Engineer: The target is a putative bacterial metal-dependent hydrolase: MLSSSDRRIYIEKIRQLPSQVRELVGELTDEQLYTHFLEGEWSVAQNVHHLVDSHMNTYIRMKLMLTEERPTLKPYDQAKWAELPDYQLPIETSLKLLEALHERWTALFESLSYEQWQHTGYHPEVGQIRVDDLLKSYAEHGEAHLDQIQRTLAAQ

The starting design is a 64-residue minibinder: MSEPARHLAIFHSLPKETRRFILRYVHLGERSEEARAAVRKARARLASPGELRRFKRTLMRRFQ

In silico complex, binder last:
């Protein structure tokens, strides 16, 4: 169980992620956005679109965990999602969506009672997950994708 | 083979229960004896010091 101070730190990371992404990618050229500079890894644009997919899916998982008794959290195939045509849209669409989504998400995290942080769901691969686990995991997930974008750009 | 691709190959080479505990370590920060044992098995296959953090990050991104 996360402490109140740890929760505040992770919520702030969630709040800041969209602006950190925009600062990193907002002025990149099309070549920088769409080239796979690292073999077997996503382009910068794919990372940006994926952040929206992943965080939107988890926002919904969080609502299910808060409103249902231990719901099953369906895994998804992120590689196949990245092959759908909406990944060809300009990244500005996803940057705006990430900003709006994280505004709602941080408001939801800040509203939770002590009891609500302990609500659970079940992930077939991971097992039981609590709402505070989502906060920590997705703050770290955002950092991992920022790092991936930076590594990709460093390989240009 | 890229480092993330090698990390995924290492992960998939492990038994199913070991993979579950690695994911609990990665996503939940679980430090049970089962999770620690699973991490030690994965770590034994990593090439360099400090690679565990990058391995964790690869799995965190891949397994949603």
């Amino acid at each position: 169980m996360l402490s109140s101070s740890d929760r505040r730190i992770y919520i702030e990371k969630i709040r800041q992620l969209p602006s950190q992404v925009r600062e990193l990618v907002g002025e990149l050229t099309d070549e920088q956005l769409y080239t796979h500079f690292l073999e077997g890894e996503w382009s910068v644009a794919q990372n940006v679109h994926h952040l929206v997919d992943s965080h939107m899916n988890t926002y919904i998982r969080m609502k299910l965990m808060l409103t249902e008794e231990r719901p099953t959290l369906k895994p998804y195939d992120q590689a196949k999602w990245a092959e759908l045509p909406d990944y060809q849209l300009p990244i500005e669409t996803s940057l705006k969506l990430l900003e709006a989504l994280h505004e709602r998400w941080t408001a939801l995290f800040e509203s939770l009672s002590y009891e609500q942080w302990q609500h659970t769901g079940y992930h077939p691969e991971v097992g039981q997950i609590r709402v505070d686990d989502l906060l920590k995991s997705y703050a770290e997930h955002g950092e991992a994708h920022l790092d991936q974008i930076q590594r990709t750009l460093a390989a240009q | 083979m890229s480092e993330p691709a090698r990390h995924l190959a290492i992960f998939h080479s492990l038994p199913k229960e070991t993979r579950r505990f690695i994911l609990r370590y990665v996503h939940l920060g679980e430090r049970s004896e089962e999770a620690r044992a699973a991490v030690r098995k994965a770590r034994a296959r990593l090439a360099s010091p400090g690679e565990l953090r990058r391995f964790k990050r690869t799995l965190m991104r891949r397994f949603q």

Where does it sit?

Analyst: Binder helix 2 lies against the target strand around Val126. Helix 4 meets the target helix carrying Glu140 to Gln148, and the binder's tail reaches toward target Tyr76 and Tyr138. All structures and outcomes here are computed predictions, untested by experiment.

Engineer: What does Arg24 to Phe do in helix 2?

Analyst: It is predicted to bind far worse. Arginine rests on target Val126 and hydrogen-bonds to the backbone of Val126 and Gln128. Phenylalanine cannot make those bonds, a plausible cause, though the variant has no reliable pose.

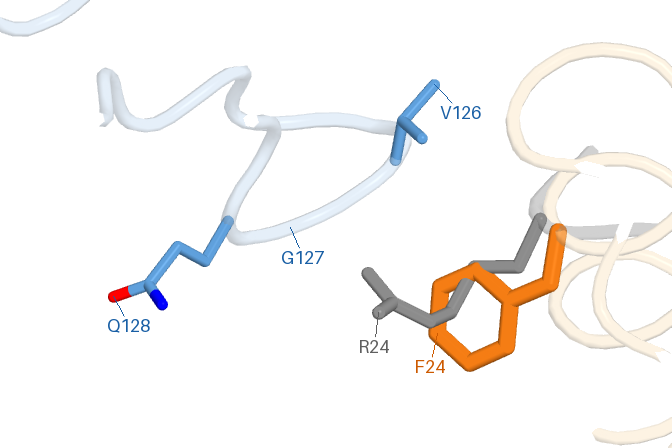
Binder Arg24 to Phe near target Val126, Gly127 and Gln128, with the old side chain gray, the new one orange and target residues blue. Here and below, any dashes link polar atoms that lie close in one sampled model; the text counts only contacts that most of the models share.

Engineer: And Arg20 to Tyr, Arg62 to Lys and Phe63 to His together?

Analyst: Predicted binding is about the same. In helix 2, position 20 trades a hydrogen bond to target Pro124's backbone for packing on Val126. In the tail, His63 bonds to target Glu125, while position 62 still only grazes target Gln78. Binder Lys56 loses its salt bridge to target Glu140, so gains and losses may cancel.

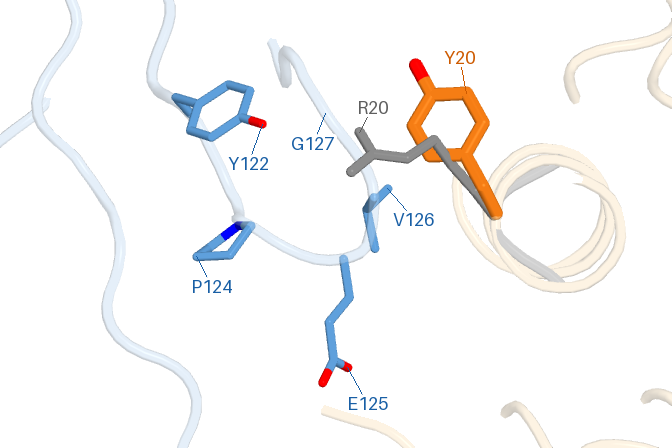
Binder Arg20 to Tyr near target Pro124, Glu125 and Val126.

Engineer: What about Gln64 to Ile, at the tail's tip?

Analyst: This variant is predicted to bind far better and becomes the working design. The contacts don't explain why: glutamine hydrogen-bonds to target Ser54, Tyr138 and His141, whereas isoleucine only brushes target Arg61, Tyr76 and His123.

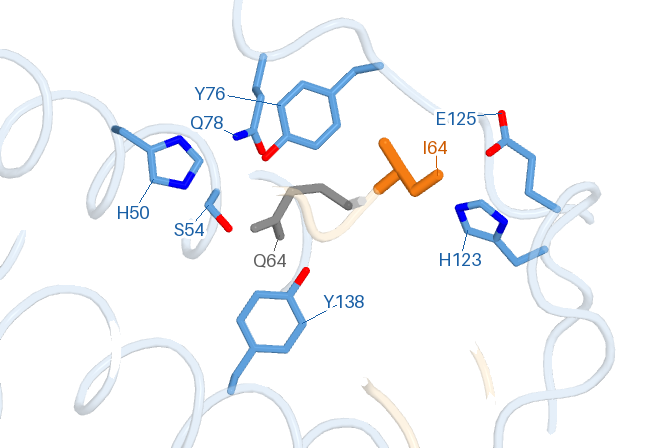
Binder Gln64 to Ile near target Ser54, Tyr76, His123 and Tyr138.

Engineer: Gly29 to Ile, in the loop after helix 2?

Analyst: Predicted binding is far worse, with no dependable pose. Glycine scarcely meets target Lys136, so its value may lie in allowing a turn that a branched residue resists.

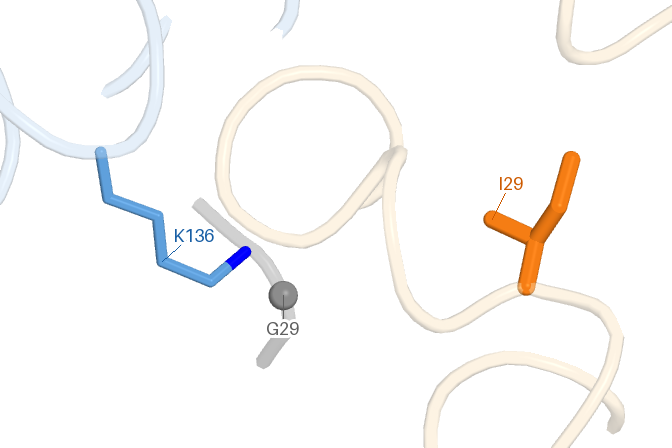
Binder Gly29 to Ile near target Lys136, with the variant laid onto the earlier pose.

Engineer: Ser2 to Leu, near the N-terminus?

Analyst: Predicted binding hardly changes. Serine lies against target Glu39, and leucine also reaches Gly40, but this acidic loop probably offers a hydrophobic side chain little.

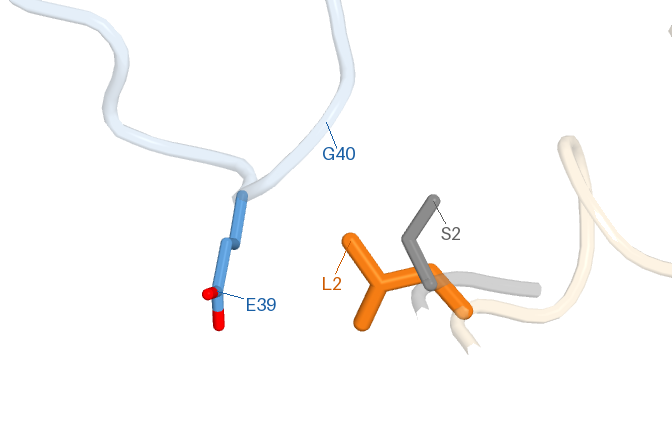
Binder Ser2 to Leu beside target Glu39 and Gly40.

Engineer: How does Phe63 to Ala fare?

Analyst: It is predicted to bind far better and joins Ile64 in the working design. Phenylalanine only skims target Gln78 and Tyr138. Alanine nestles against target Tyr138 and His141, and its backbone bonds to Gln78, suggesting that a small residue lets the tail settle closer. Binder Arg62 also gains a salt bridge to target Glu125.

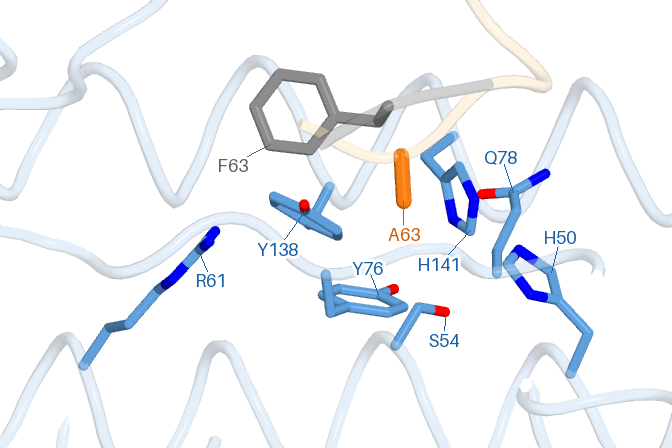
Binder Phe63 to Ala near target Gln78, Tyr138 and His141.

Engineer: Gly29 to Trp, with Arg57 to Asn and Arg61 to Tyr in helix 4?

Analyst: The combination is predicted to bind far worse and cannot be placed confidently. It removes the loop glycine, Arg57's salt bridge to target Asp147 and binder Arg61's side-chain bond to target Gln148. No single mutation can be blamed.

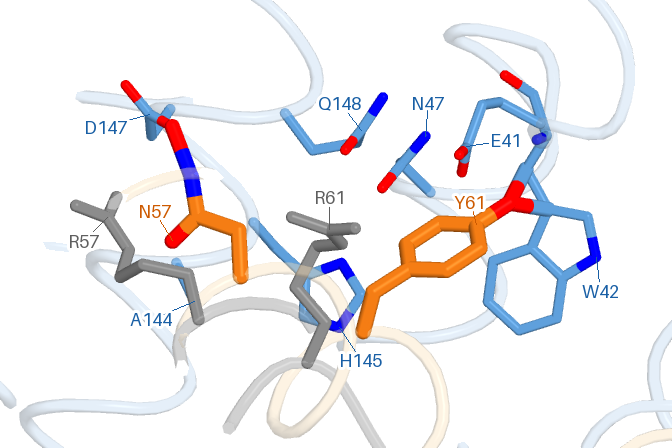
Binder Arg61 to Tyr and Arg57 to Asn near target Ala144, His145, Asp147 and Gln148.

Engineer: What about Arg24 to Val, Met60 to Leu and Ile64 to Gln?

Analyst: Modelled binding is far worse. Val24 still touches target Val126 but loses the strand hydrogen bonds. In helix 4, methionine covers target Glu140, His141 and Ala144, while leucine keeps only Glu140. Gln64 leaves target Val126 and Tyr138 for Tyr76, Asp77 and Gln78. Any of these could contribute.

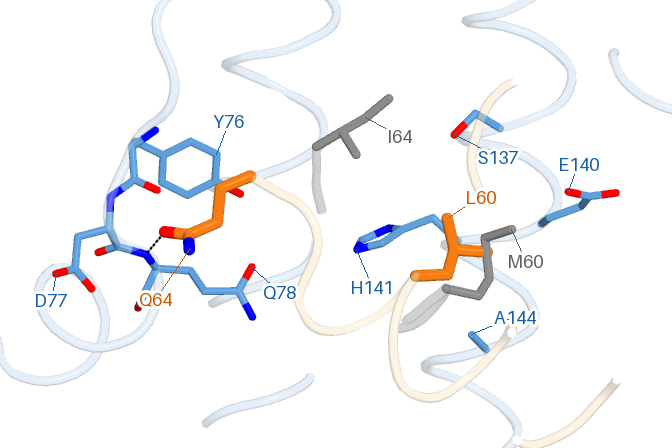
Binder Ile64 to Gln and Met60 to Leu near target Tyr76, Gln78, Glu140 and His141.

Engineer: And Pro4 to His, Arg20 to Asn and Met60 to Asn?

Analyst: That variant is predicted to bind far worse. His4, in helix 1, keeps the contact with target Glu41, and Asn20 retains one hydrogen bond, to target Glu125's backbone. Asn60 hardly reaches the target helix. Losing methionine's packing is a plausible cause, but it isn't isolated.

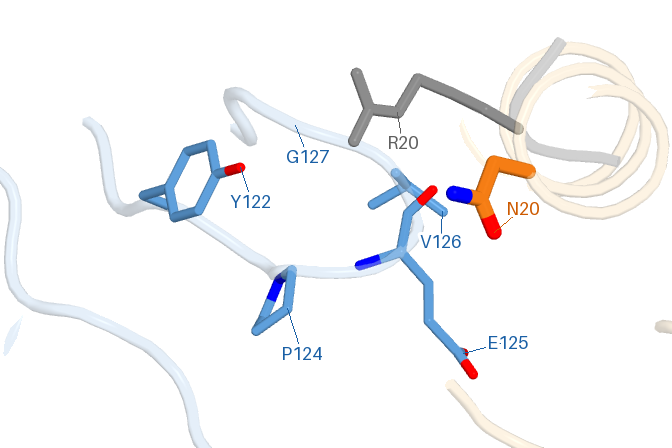
Binder Arg20 to Asn near target Tyr122, Pro124 and Glu125.

Engineer: Arg24 to Leu alone?

Analyst: It is predicted to bind worse. Leucine preserves packing on target Val126 but loses the bonds to the Val126 and Gln128 backbone. This strand seems to need hydrogen-bond donors as well as nonpolar contact.

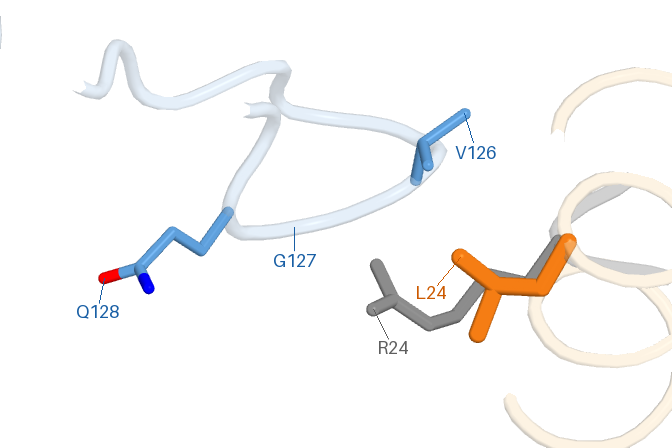
Binder Arg24 to Leu beside target Val126, Gly127 and Gln128.

Engineer: What does Ile64 to Phe do?

Analyst: Predicted binding gets worse. In the working design, isoleucine lies against target Val126 and Tyr138, with a backbone bond to Tyr138. Phenylalanine rests on target His123 and Val126 and loses both Tyr138 contacts, perhaps because the ring fits less well.

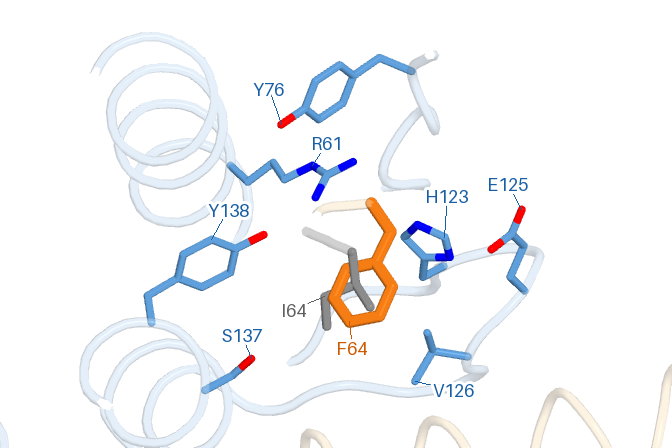
Binder Ile64 to Phe near target His123, Val126 and Tyr138.

Engineer: And Arg20 to Ala?

Analyst: It is predicted to bind about as well. Hydrogen bonds to target Tyr122, Pro124 and Glu125 all disappear, leaving only faint contact. They apparently add little, possibly because water can replace them.

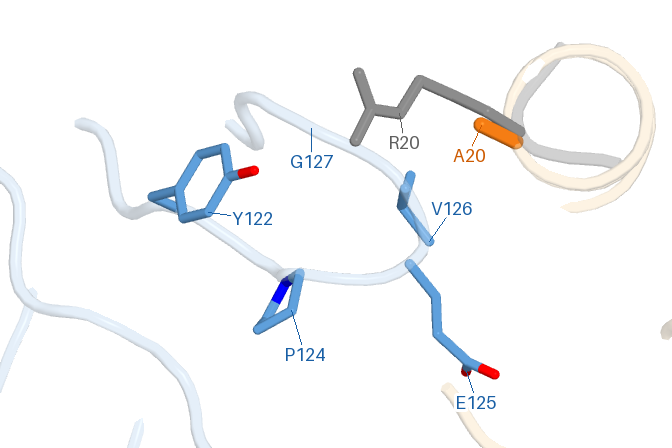
Binder Arg20 to Ala near target Tyr122, Pro124 and Glu125.

Engineer: His27 to Asp, further along helix 2?

Analyst: The prediction is worse binding. Histidine's hydrogen bond to target Ser137 goes, and binder Met60 loses some packing. Aspartate only grazes the target, where nearby Asp133 may repel it.

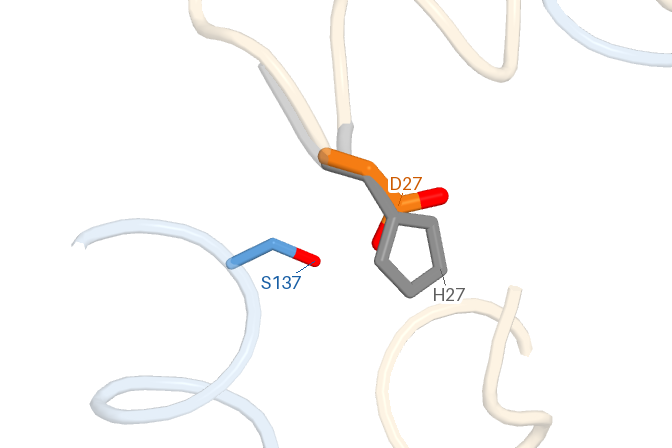
Binder His27 to Asp beside target Ser137.

Engineer: How about Ala63 to Ile?

Analyst: It is predicted to bind far worse, and the pose shifts. Isoleucine lies on target Glu125, giving up alanine's contacts with Gln78, Tyr138 and His141. As with phenylalanine, bulk seems to keep the tail from seating.

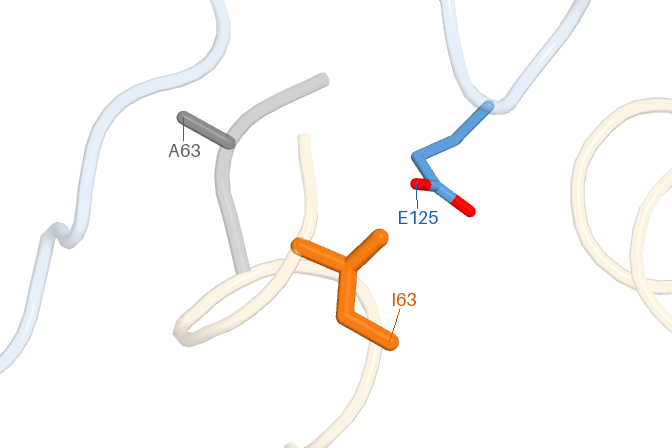
Binder Ala63 to Ile near target Glu125, with the old binder laid onto the new pose.

Engineer: Binder Arg61 to Gln?

Analyst: Expected binding is essentially unchanged. Both residues lie against target Ala144, His145 and Gln148. Glutamine loses the hydrogen bond to Gln148 but removes a positive charge near target Arg151, which may compensate.

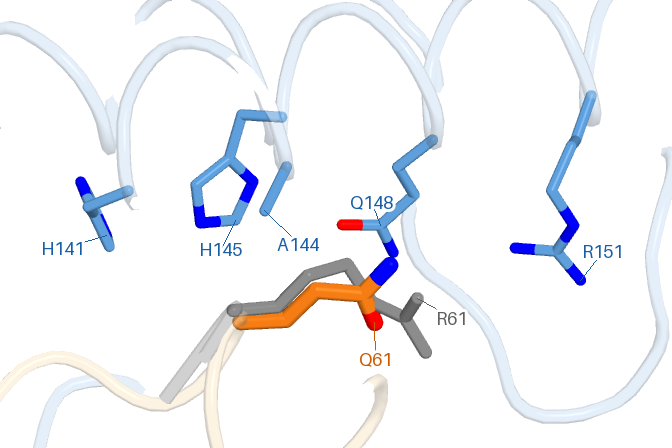
Binder Arg61 to Gln near target Ala144, His145, Gln148 and Arg151.

Engineer: Arg24 to Glu, Met60 to Ser and Ile64 to Trp together?

Analyst: This variant is predicted to bind far worse, and no trustworthy pose emerges. It removes arginine's hydrogen-bond donors, shortens position 60 and enlarges the tip, but their separate effects are unknown.

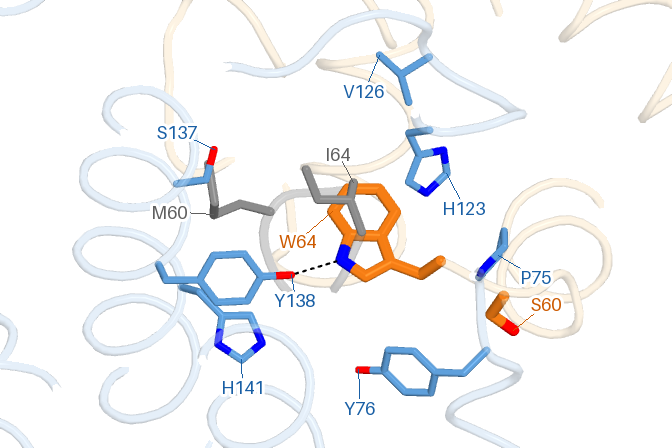
Binder Ile64 to Trp and Met60 to Ser near target His123, Val126, Tyr138 and His141.

Engineer: What about Arg20 to Val, Pro49 to Asp and Arg61 to Leu?

Analyst: The combination is predicted to bind better and becomes the working design. Val20 keeps the packing on target Val126 without arginine's hydrogen bonds. Leu61 keeps target Ala144, His145 and Gln148 without a like charge near Arg151. Position 49, in helix 4, has no consistent target contact either way. Uncharged packing may help, though no mutation can be credited alone.

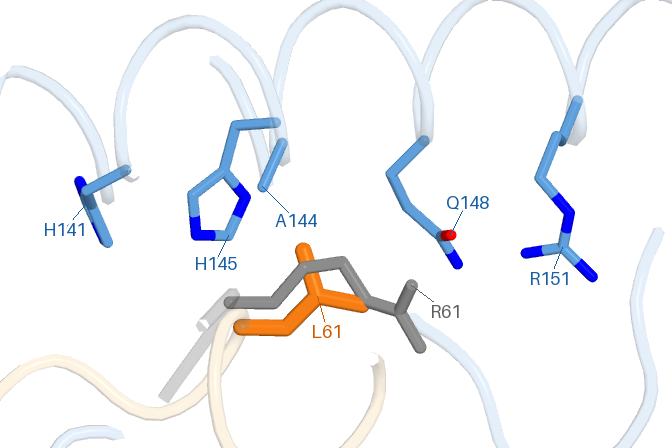
Binder Arg61 to Leu near target Ala144, His145, Gln148 and Arg151.

Engineer: And Leu28 to Phe, in helix 2?

Analyst: Predicted binding stays about level, so leucine remains. The ring keeps target Val126 and Asp133 and adds Ile129 and Ser137, with no evident benefit from the wider contact.

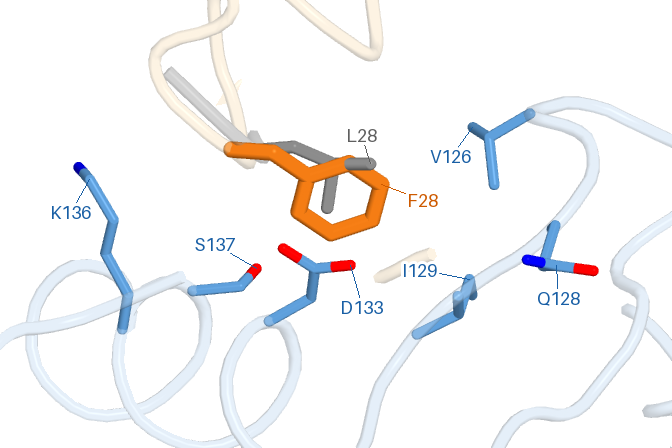
Binder Leu28 to Phe near target Val126, Ile129, Asp133 and Ser137.

Engineer: Which design comes out best overall?

Analyst: The one carrying Arg20 to Val, Pro49 to Asp, Arg61 to Leu, Phe63 to Ala and Gln64 to Ile. It is predicted to bind far better than the start, with a confidently modelled interface: MSEPARHLAIFHSLPKETRVFILRYVHLGERSEEARAAVRKARARLASDGELRRFKRTLMLRAI

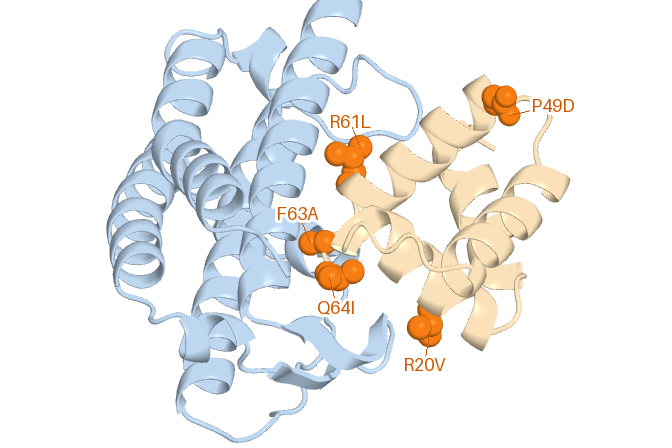
The final complex, with the target pale blue, the binder pale orange and side chains that differ from the start as orange spheres.

Engineer: So what does this target want from a binder?

Analyst: The predictions favor a closely fitting tail: small alanine at 63 against target Tyr138 and His141, and isoleucine at 64 over glutamine or phenylalanine. In helix 2 they favor Arg24, donating hydrogen bonds to the backbone of target Val126 and Gln128, and histidine over aspartate at 27, beside target Ser137.

In helix 4, long, nonpolar Met60 and uncharged Leu61 appear to suit the target helix, although those preferences come from combined mutations. Binder positions 2, 20 and 28 tolerate the single substitutions tried, so more contact need not mean better predicted binding. The predictions favor keeping Gly29 and avoiding bulk at 63, hydrophobic replacements at 24 and a negative charge at 27.